# Side-chain replacements in a nanobody against a DUF2594 protein

The target is a DUF2594 domain-containing protein from Enterobacterales.

Target sequence: MNHVEFPTEKKPESLAREVTCLKMMITCILQSMSQVDAGKAILNMERYLSSLENTADSEVFISTLKQIKAGYLQ

Starting nanobody, numbered sequentially along the chain: QVQLQESGGGLVQAGGSLRLSCATSTHISSIYAMAWFRQAPGKEREFVAVLTPFFGVTDYANSVKNRFTISRDNAKNTVYLQMNSLKPEDTAVYYCAALTDPTASVTDERKYNWGQGTQVTVSS

A model of the two together, with the target as the first chain:
């Protein structure tokens, strides 16, 4: 049962803009949470990512979290 | 550079308790994360507990959850690790570590300033 469909374009430029928007939205969500809850989310992700095998995907995931964390700490 | 001095290690029987202390050369509030790691003979160093003064969050390795408690005393610039219900597998050198860079992952051991370690031995 799906109530929402997301029309996602396949073009690299459109995907990049959507990813940027999602990073900004996640940052805003973290800033709207209590500092304790935001910290739990960030630390949980840092611990999870450290458990992954070192791959090209894991490097991208780590970089993405670092970008969101930097936005939050501003 | 933050300087760290551990104390409180020793020999204890299984089921017993110990409290480790880590004195820091700077105010704990200026440190992004304080953590305890441990290294048993022949094993890699492993995460035990972290306290993040900025977020007000603590976290623990699954193997020590509900047995160990990390805490702090800001007036004494000291972080503690209370270890209860100790098991022989807790035998290790315990290291206190401090992370001052808030952009670093709390799991990036290269970014921490490290203490010299204190030996904890748990006998059966």
């Amino acid at each position: 049962m799906n109530h929402v469909e997301f029309p996602t374009e396949k073009k690299p430029e459109s995907l990049a803009r959507e990813v940027t928007c999602l990073k900004m939205m996640i940052t805003c969500i973290l800033q709207s949470m209590s500092q304790v809850d935001a910290g739990k989310a960030i630390l949980n992700m840092e611990r999870y990512l450290s458990s992954l095998e070192n791959t090209a995907d894991s490097e991208v995931f780590i970089s993405t979290l670092k970008q969101i964390k930097a936005g939050y700490l501003q | 550079q933050v300087q760290l001095q551990e104390s409180g290690g020793g020999l204890v029987q299984a089921g017993g308790s110990l409290r480790l202390s880590c004195a820091t050369s700077t105010h704990i509030s200026s440190i992004y994360a304080m953590a305890w790691f441990r290294q048993a003979p022949g094993k890699e160093r492993e995460f035990v507990a972290v306290l993040t003064p900025f977020f007000g969050v603590t976290d623990y390795a699954n193997s020590v959850k509900n047995r160990f408690t990390i805490s702090r005393d800001n007036a004494k610039n000291t972080v503690y690790l209370q270890m209860n219900s100790l098991k022989p597998e807790d035998t290790a050198v315990y290291y206190c570590a401090a992370l001052t860079d808030p952009t670093a992952s709390v799991t990036d051991e290269r970014k921490y300033n490290w203490g010299q370690g204190t030996q904890v031995t748990v006998s059966s």

Nothing here is measured: every structure and every effect on binding is a computed prediction.

## Variant 1

The replacements are Phe55Leu, Ala104Met and Val106His. Binder Phe55 rests against target Gly39, Ile42, Leu43 and Tyr72, while positions 104 and 106 make backbone hydrogen bonds to target Lys69 and Glu46, respectively.

With these replacements, the binder is predicted to hold the target less firmly. No reliable pose emerges, so contacts cannot explain the loss.

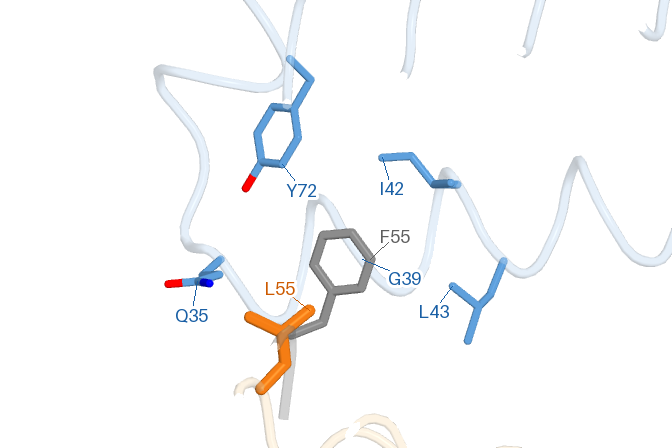
Phe55Leu overlaid on the parent pose (old side chain gray, new orange), with target Gly39, Ile42, Leu43 and Tyr72 in blue. Throughout, dashed lines are the polar contacts of just the one model drawn; the text goes by what most predictions agree on, which may be fewer bonds.

## Variant 2

Tyr32Glu removes a ring that touches and hydrogen-bonds to target Lys69, and Phe55Met removes the ring beside target Ile42 and Tyr72.

The predicted effect is lower affinity. The pose is again uncertain, though both variants so far suggest that position 55 prefers an aromatic residue.

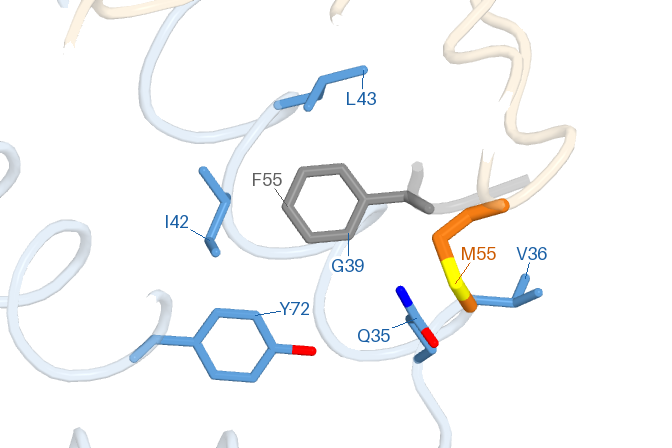
Phe55Met overlaid on the parent pose, near target Ile42, Leu43 and Tyr72.

## Variant 3

Phe55Tyr adds a hydroxyl to that same ring. Pro102Phe replaces a residue whose backbone hydrogen-bonds to target Lys69.

This variant is predicted to bind far more tightly and becomes the parent sequence. Both positions keep their contacts and also reach target Leu73, while binder Tyr32 gains a hydrogen bond to target Glu46. Burying more nonpolar surface probably helps, although neither replacement is tested alone.

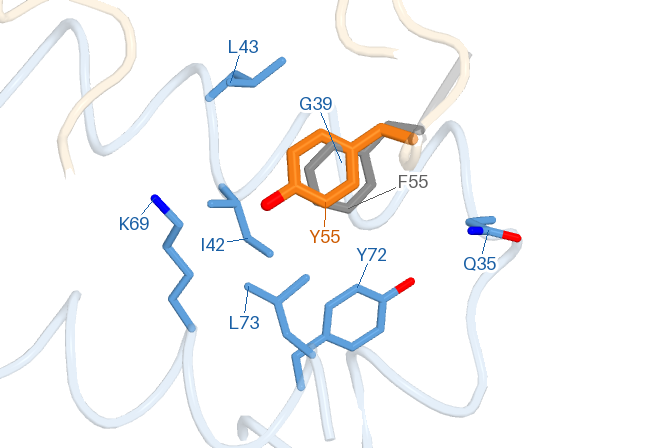
Phe55Tyr among target Ile42, Leu43, Tyr72 and Leu73.

## Variant 4

Ser105Thr alters a residue lying against target Glu46, and Thr107Val one lying against target Arg47 and Ser50.

The pair is expected to leave the nanobody binding less tightly. Both residues keep their partners, so the contacts offer no clear reason.

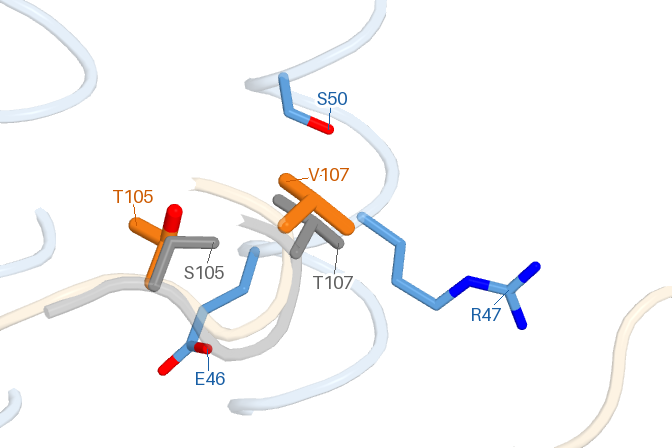
Thr107Val and Ser105Thr beside target Glu46, Arg47 and Ser50.

## Variant 5

Ala104Asp accompanies Ser105Thr. The alanine backbone bonds to target Lys69, and the serine touches target Glu46.

With this pair, the modelled binder holds the target less firmly. Those contacts persist, but binder Tyr32 stops packing against target Lys69. The recurring threonine is a suspect, since its branched side chain may fit the loop poorly.

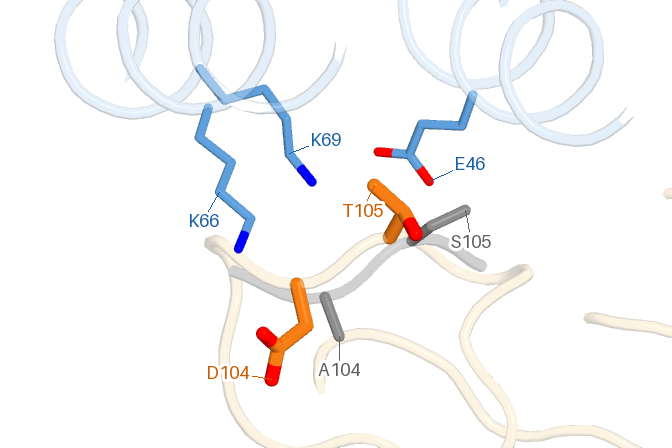
Ala104Asp and Ser105Thr near target Glu46, Lys66 and Lys69.

## Variant 6

Tyr32Glu replaces a hydrogen-bond partner of target Glu46 and Lys69, and Ser105Pro changes another neighbor of Glu46.

Together they lower the computed affinity. Binder Glu32 forms a salt bridge with target Lys69 but sits near the like-charged Glu46, and some packing against target Leu43 and Ser50 disappears. Repulsion, the rigidity of proline, or both may outweigh the new bridge.

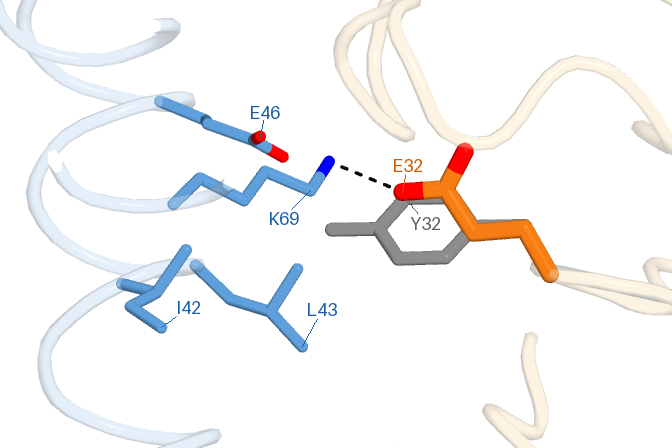
Tyr32Glu near target Glu46 and Lys69.

## Variant 7

The replacements are Phe54Lys, Tyr55Phe and Thr103Phe. Binder Phe54 contacts target Gln35 and Leu73, binder Tyr55 covers the patch around target Ile42, and binder Thr103 only grazes target Lys66 and Lys69.

The variant is predicted to bind more tightly than the parent sequence and takes its place. Binder Phe103 lies against target Lys69, Ala70 and Leu73, and binder Phe55 gains a backbone hydrogen bond with target Val36. These gains plausibly outweigh the faint contact of the new lysine and the separation of binder Tyr32 from target Lys69.

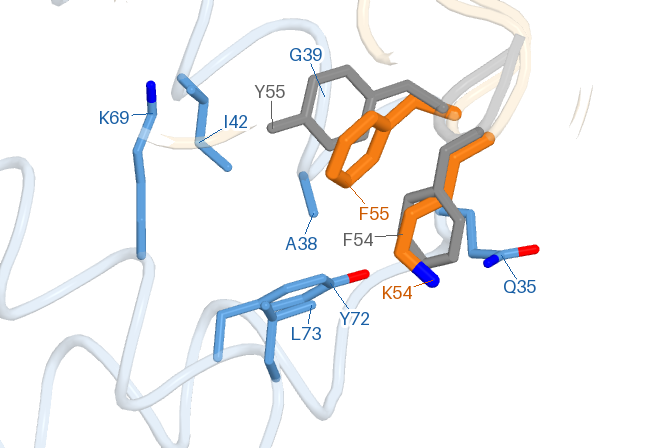
Tyr55Phe and Phe54Lys near target Gln35, Ile42, Tyr72 and Leu73.

## Variant 8

Phe102Leu shrinks a side chain touching target Lys69 and Leu73. Val106Tyr enlarges one touching target Leu43.

The nanobody is expected to bind about as tightly, and the parent sequence stays. Binder Tyr106 adds packing against target Glu46 and Arg47 and hydrogen-bonds to the latter, while positions 102 and 103 let go of target Leu73. Gains and losses may cancel.

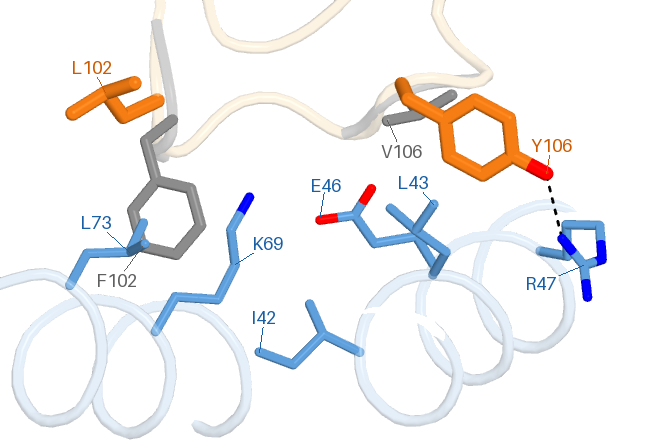
Val106Tyr and Phe102Leu with target Glu46, Arg47, Lys69 and Leu73.

## Variant 9

Asp59Gln removes a salt bridge to target Arg47, and Val106Glu puts a charge where valine meets target Leu43 and Glu46.

With both, the predicted hold on the target is weaker. Binder Gln59 hydrogen-bonds to target Asn44 and Arg47. Binder Glu106 bridges to that arginine but also approaches target Glu46, and this repulsion may be the cost.

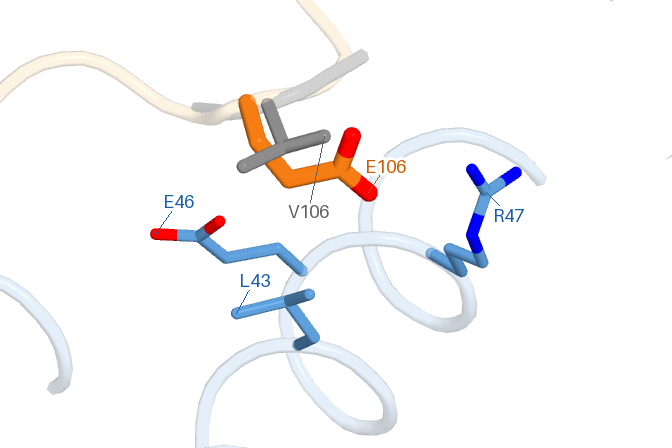
Val106Glu beside target Leu43, Glu46 and Arg47.

## Variant 10

Phe55Glu replaces the ring nestled among target Gln35, Gly39, Ile42 and Tyr72. Ser105Pro replaces the serine next to target Glu46.

The effect is a large fall in predicted affinity, with no dependable pose. A carboxylate likely suits this largely nonpolar patch poorly, and proline may add strain.

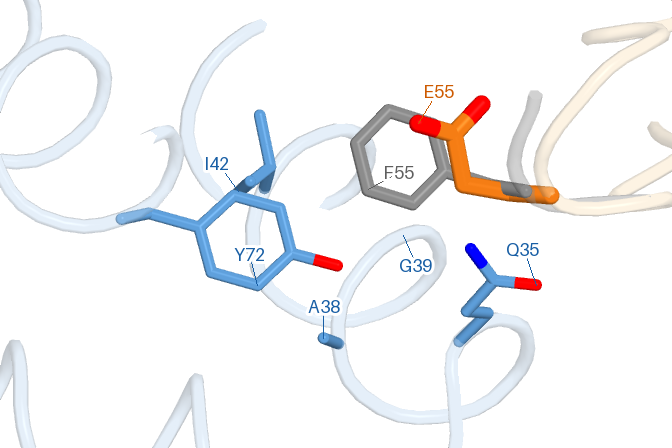
Phe55Glu with target Gln35, Gly39, Ile42 and Tyr72.

## Variant 11

Tyr32His, Phe55Lys and Asp59Asn alter, respectively, the hydrogen bond to target Glu46, the packing around target Ile42 and the salt bridge to target Arg47.

This variant is predicted to bind far less tightly than the parent sequence and cannot be placed with confidence. Position 55 seems to tolerate neither charge, although the other replacements may contribute.

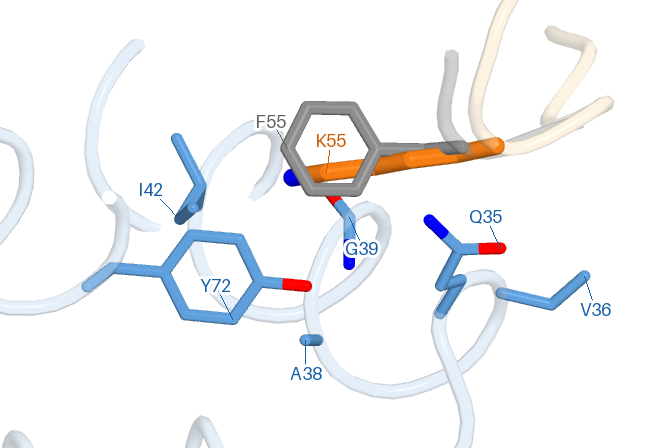
Phe55Lys overlaid on the parent pose, near target Gly39, Ile42 and Tyr72.

## Variant 12

Thr52Leu changes a residue with no persistent target contact, and Ala104Asp one bonded through its backbone to target Lys69.

The pair is expected to leave the nanobody binding more tightly, and both enter the parent sequence. Binder Leu52 brushes target Gly39 and Leu43, and the aspartate keeps the backbone bond. Binder Lys54 gains a backbone bond to target Gln35, and binder Phe102 reaches target Ile42, suggesting that the loops settle better. Ala104Asp also appears in the weaker variant 5, so its own contribution is unclear.

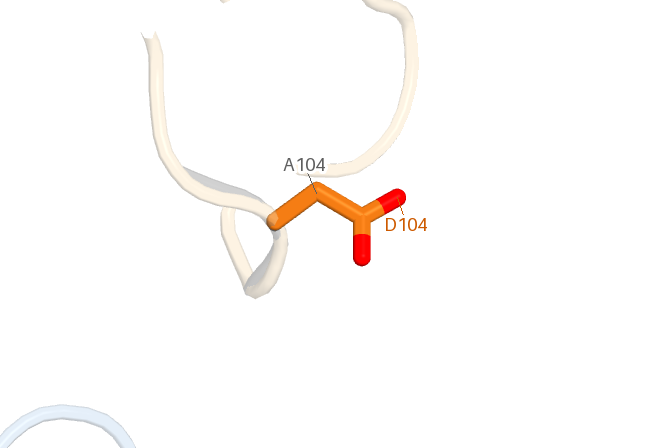
Ala104Asp, with no target residue near enough to draw.

## Variant 13

Phe103Glu replaces the ring against target Lys69, Ala70 and Leu73, while Ser105His enlarges the neighbor of target Glu46.

With these changes, the modelled binder holds the target far less firmly. The histidine reaches target Leu49 and Ile62, but the glutamate hardly meets target Lys66 and Lys69. Nearby opposite charges apparently cannot substitute for the lost packing.

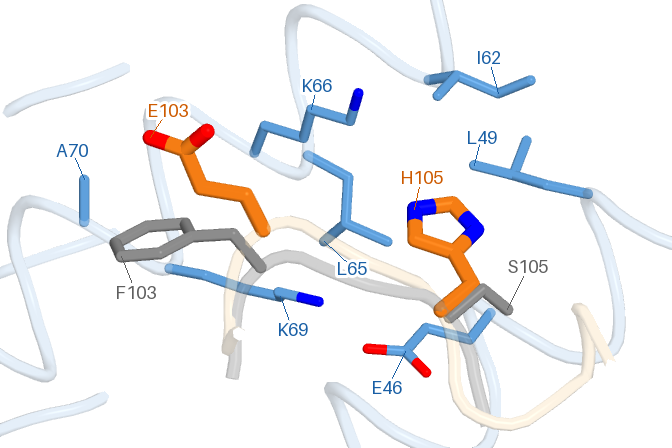
Phe103Glu and Ser105His with target Leu49, Ile62, Lys66 and Lys69.

## Variant 14

Phe102Met replaces the ring touching target Ile42, Lys69 and Leu73. Ser105Tyr introduces a ring beside target Glu46.

Together they sharply lower the predicted affinity. The tyrosine reaches target Leu49, Ile62 and Leu65, but the methionine packs only against Leu73. Binder Phe103 loses target Lys69 and Leu73, and binder Phe55 loses its bond to target Val36. The added contacts seem a poor trade for these.

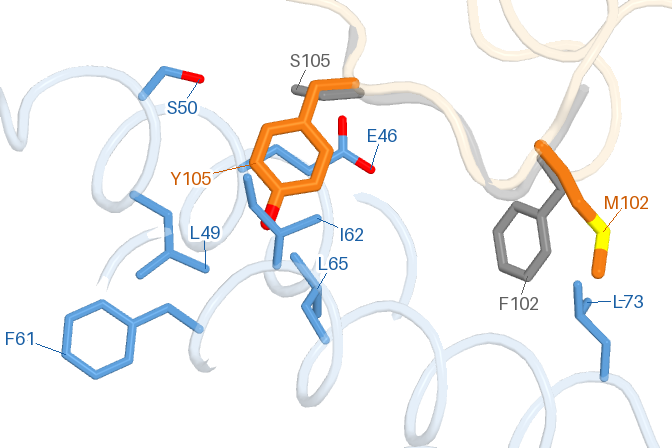
Phe102Met and Ser105Tyr with target Leu49, Ile62, Leu65 and Leu73.

## Variant 15

Lys54Gly changes a residue whose backbone bonds to target Gln35, and Ser105Asn changes the serine against target Glu46.

The variant is predicted to bind about as tightly as the parent sequence, which is retained. The glycine only skims target Gln35, while the asparagine hydrogen-bonds to the backbone of target Glu46, perhaps in compensation.

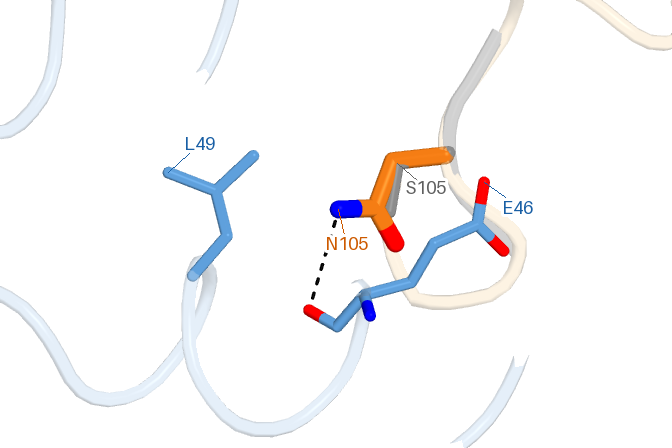
Ser105Asn beside target Glu46 and Leu49.

## Variant 16

Phe102Leu removes the ring against target Ile42, Lys69 and Leu73, and Ser105Thr adds a methyl group near target Glu46.

The nanobody is expected to bind far less tightly. The leucine packs only against target Leu73, and binder Phe55 and Phe103 suffer the same losses as in variant 14. Phe102Leu is tolerated alongside Val106Tyr in variant 8, so its cost may depend on context, or the threonine may be responsible.

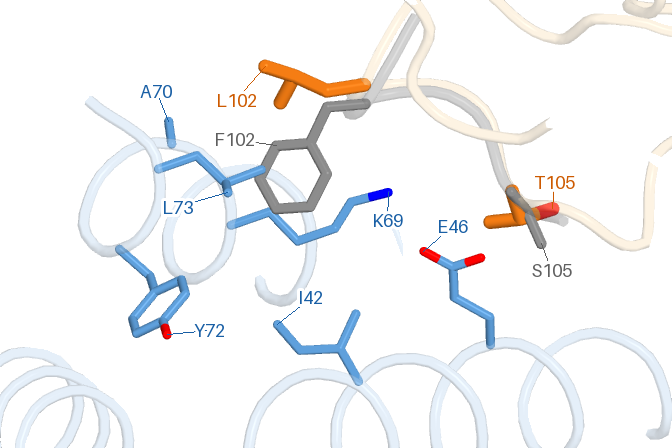
Phe102Leu and Ser105Thr with target Ile42, Glu46, Lys69 and Leu73.

## Variant 17

Asp59Gln removes the salt bridge to target Arg47, and Val106Thr places a hydroxyl where valine touches target Leu43 and Glu46.

With this pair, the predicted hold is about as firm, and the parent sequence stays. The glutamine hydrogen-bonds to target Asn44 and Arg47, and the threonine to target Glu46. Neutral bonds seem able to replace the bridge, which points to Val106Glu as the liability in variant 9.

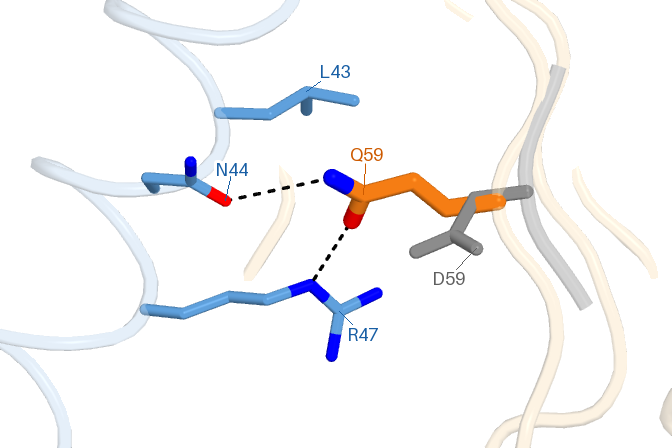
Asp59Gln beside target Leu43, Asn44 and Arg47.

## Variant 18

The replacements are Val50Ile, Asp59His and Phe103Pro. The valine grazes target Arg47, the aspartate pairs with it, and the phenylalanine covers target Lys69, Ala70 and Leu73.

The combination lowers the computed affinity. The isoleucine makes no lasting contact, the histidine hydrogen-bonds to target Arg47, and the proline touches only target Lys66. Losing the ring at 103 is a likely cause, as in variant 13.

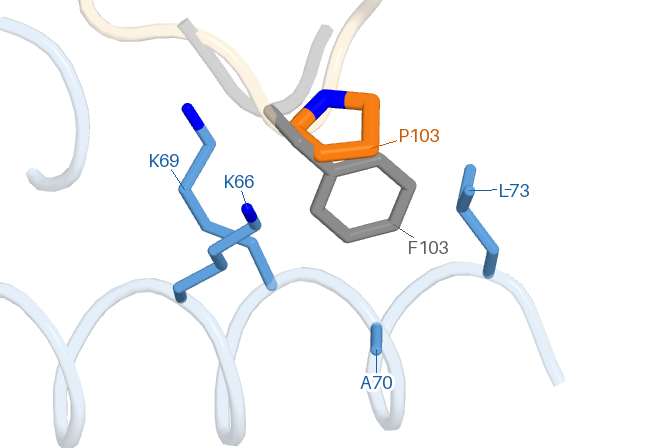
Phe103Pro with target Lys66, Lys69, Ala70 and Leu73.

## The resulting design

Variant 12 is the best overall and is predicted to bind far more tightly than the starting nanobody. It carries Thr52Leu, Phe54Lys, Pro102Phe, Thr103Phe and Ala104Asp.

Final sequence: QVQLQESGGGLVQAGGSLRLSCATSTHISSIYAMAWFRQAPGKEREFVAVLLPKFGVTDYANSVKNRFTISRDNAKNTVYLQMNSLKPEDTAVYYCAALTDFFDSVTDERKYNWGQGTQVTVSS

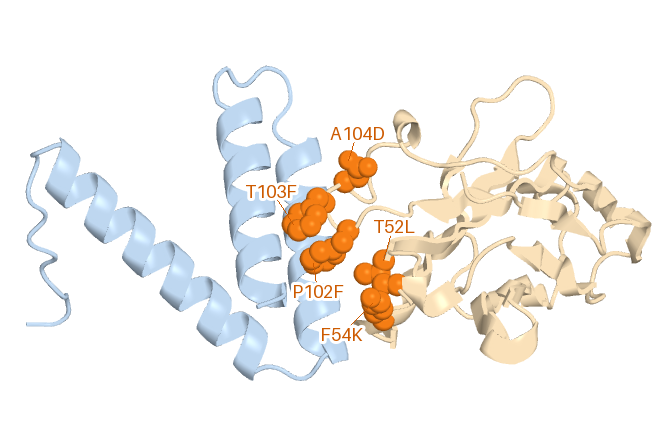
The final complex, with the target pale blue, the binder pale orange and side chains that differ from the start as orange spheres.

## What this target wants from a binder

The predictions favor aromatic side chains at binder positions 55, 102 and 103, covering the helical surface around target Gly39, Ile42, Lys69, Tyr72 and Leu73. Backbone hydrogen bonds from positions 102 and 104 to target Lys69, and from 106 to target Glu46, accompany this packing.

Around it, they favor tyrosine at 32 to bond with target Glu46, aspartate or glutamine at 59 to engage target Arg47, serine or asparagine at 105, and an uncharged residue at 106.

Because replacements always come in combination, the cautions are inferences. The predictions disfavor charge at 55, loss of the ring at 103, and glutamate at 32 or 106 beside target Glu46. They also disfavor threonine, proline or a bulky ring at 105, even when that ring reaches more of the target.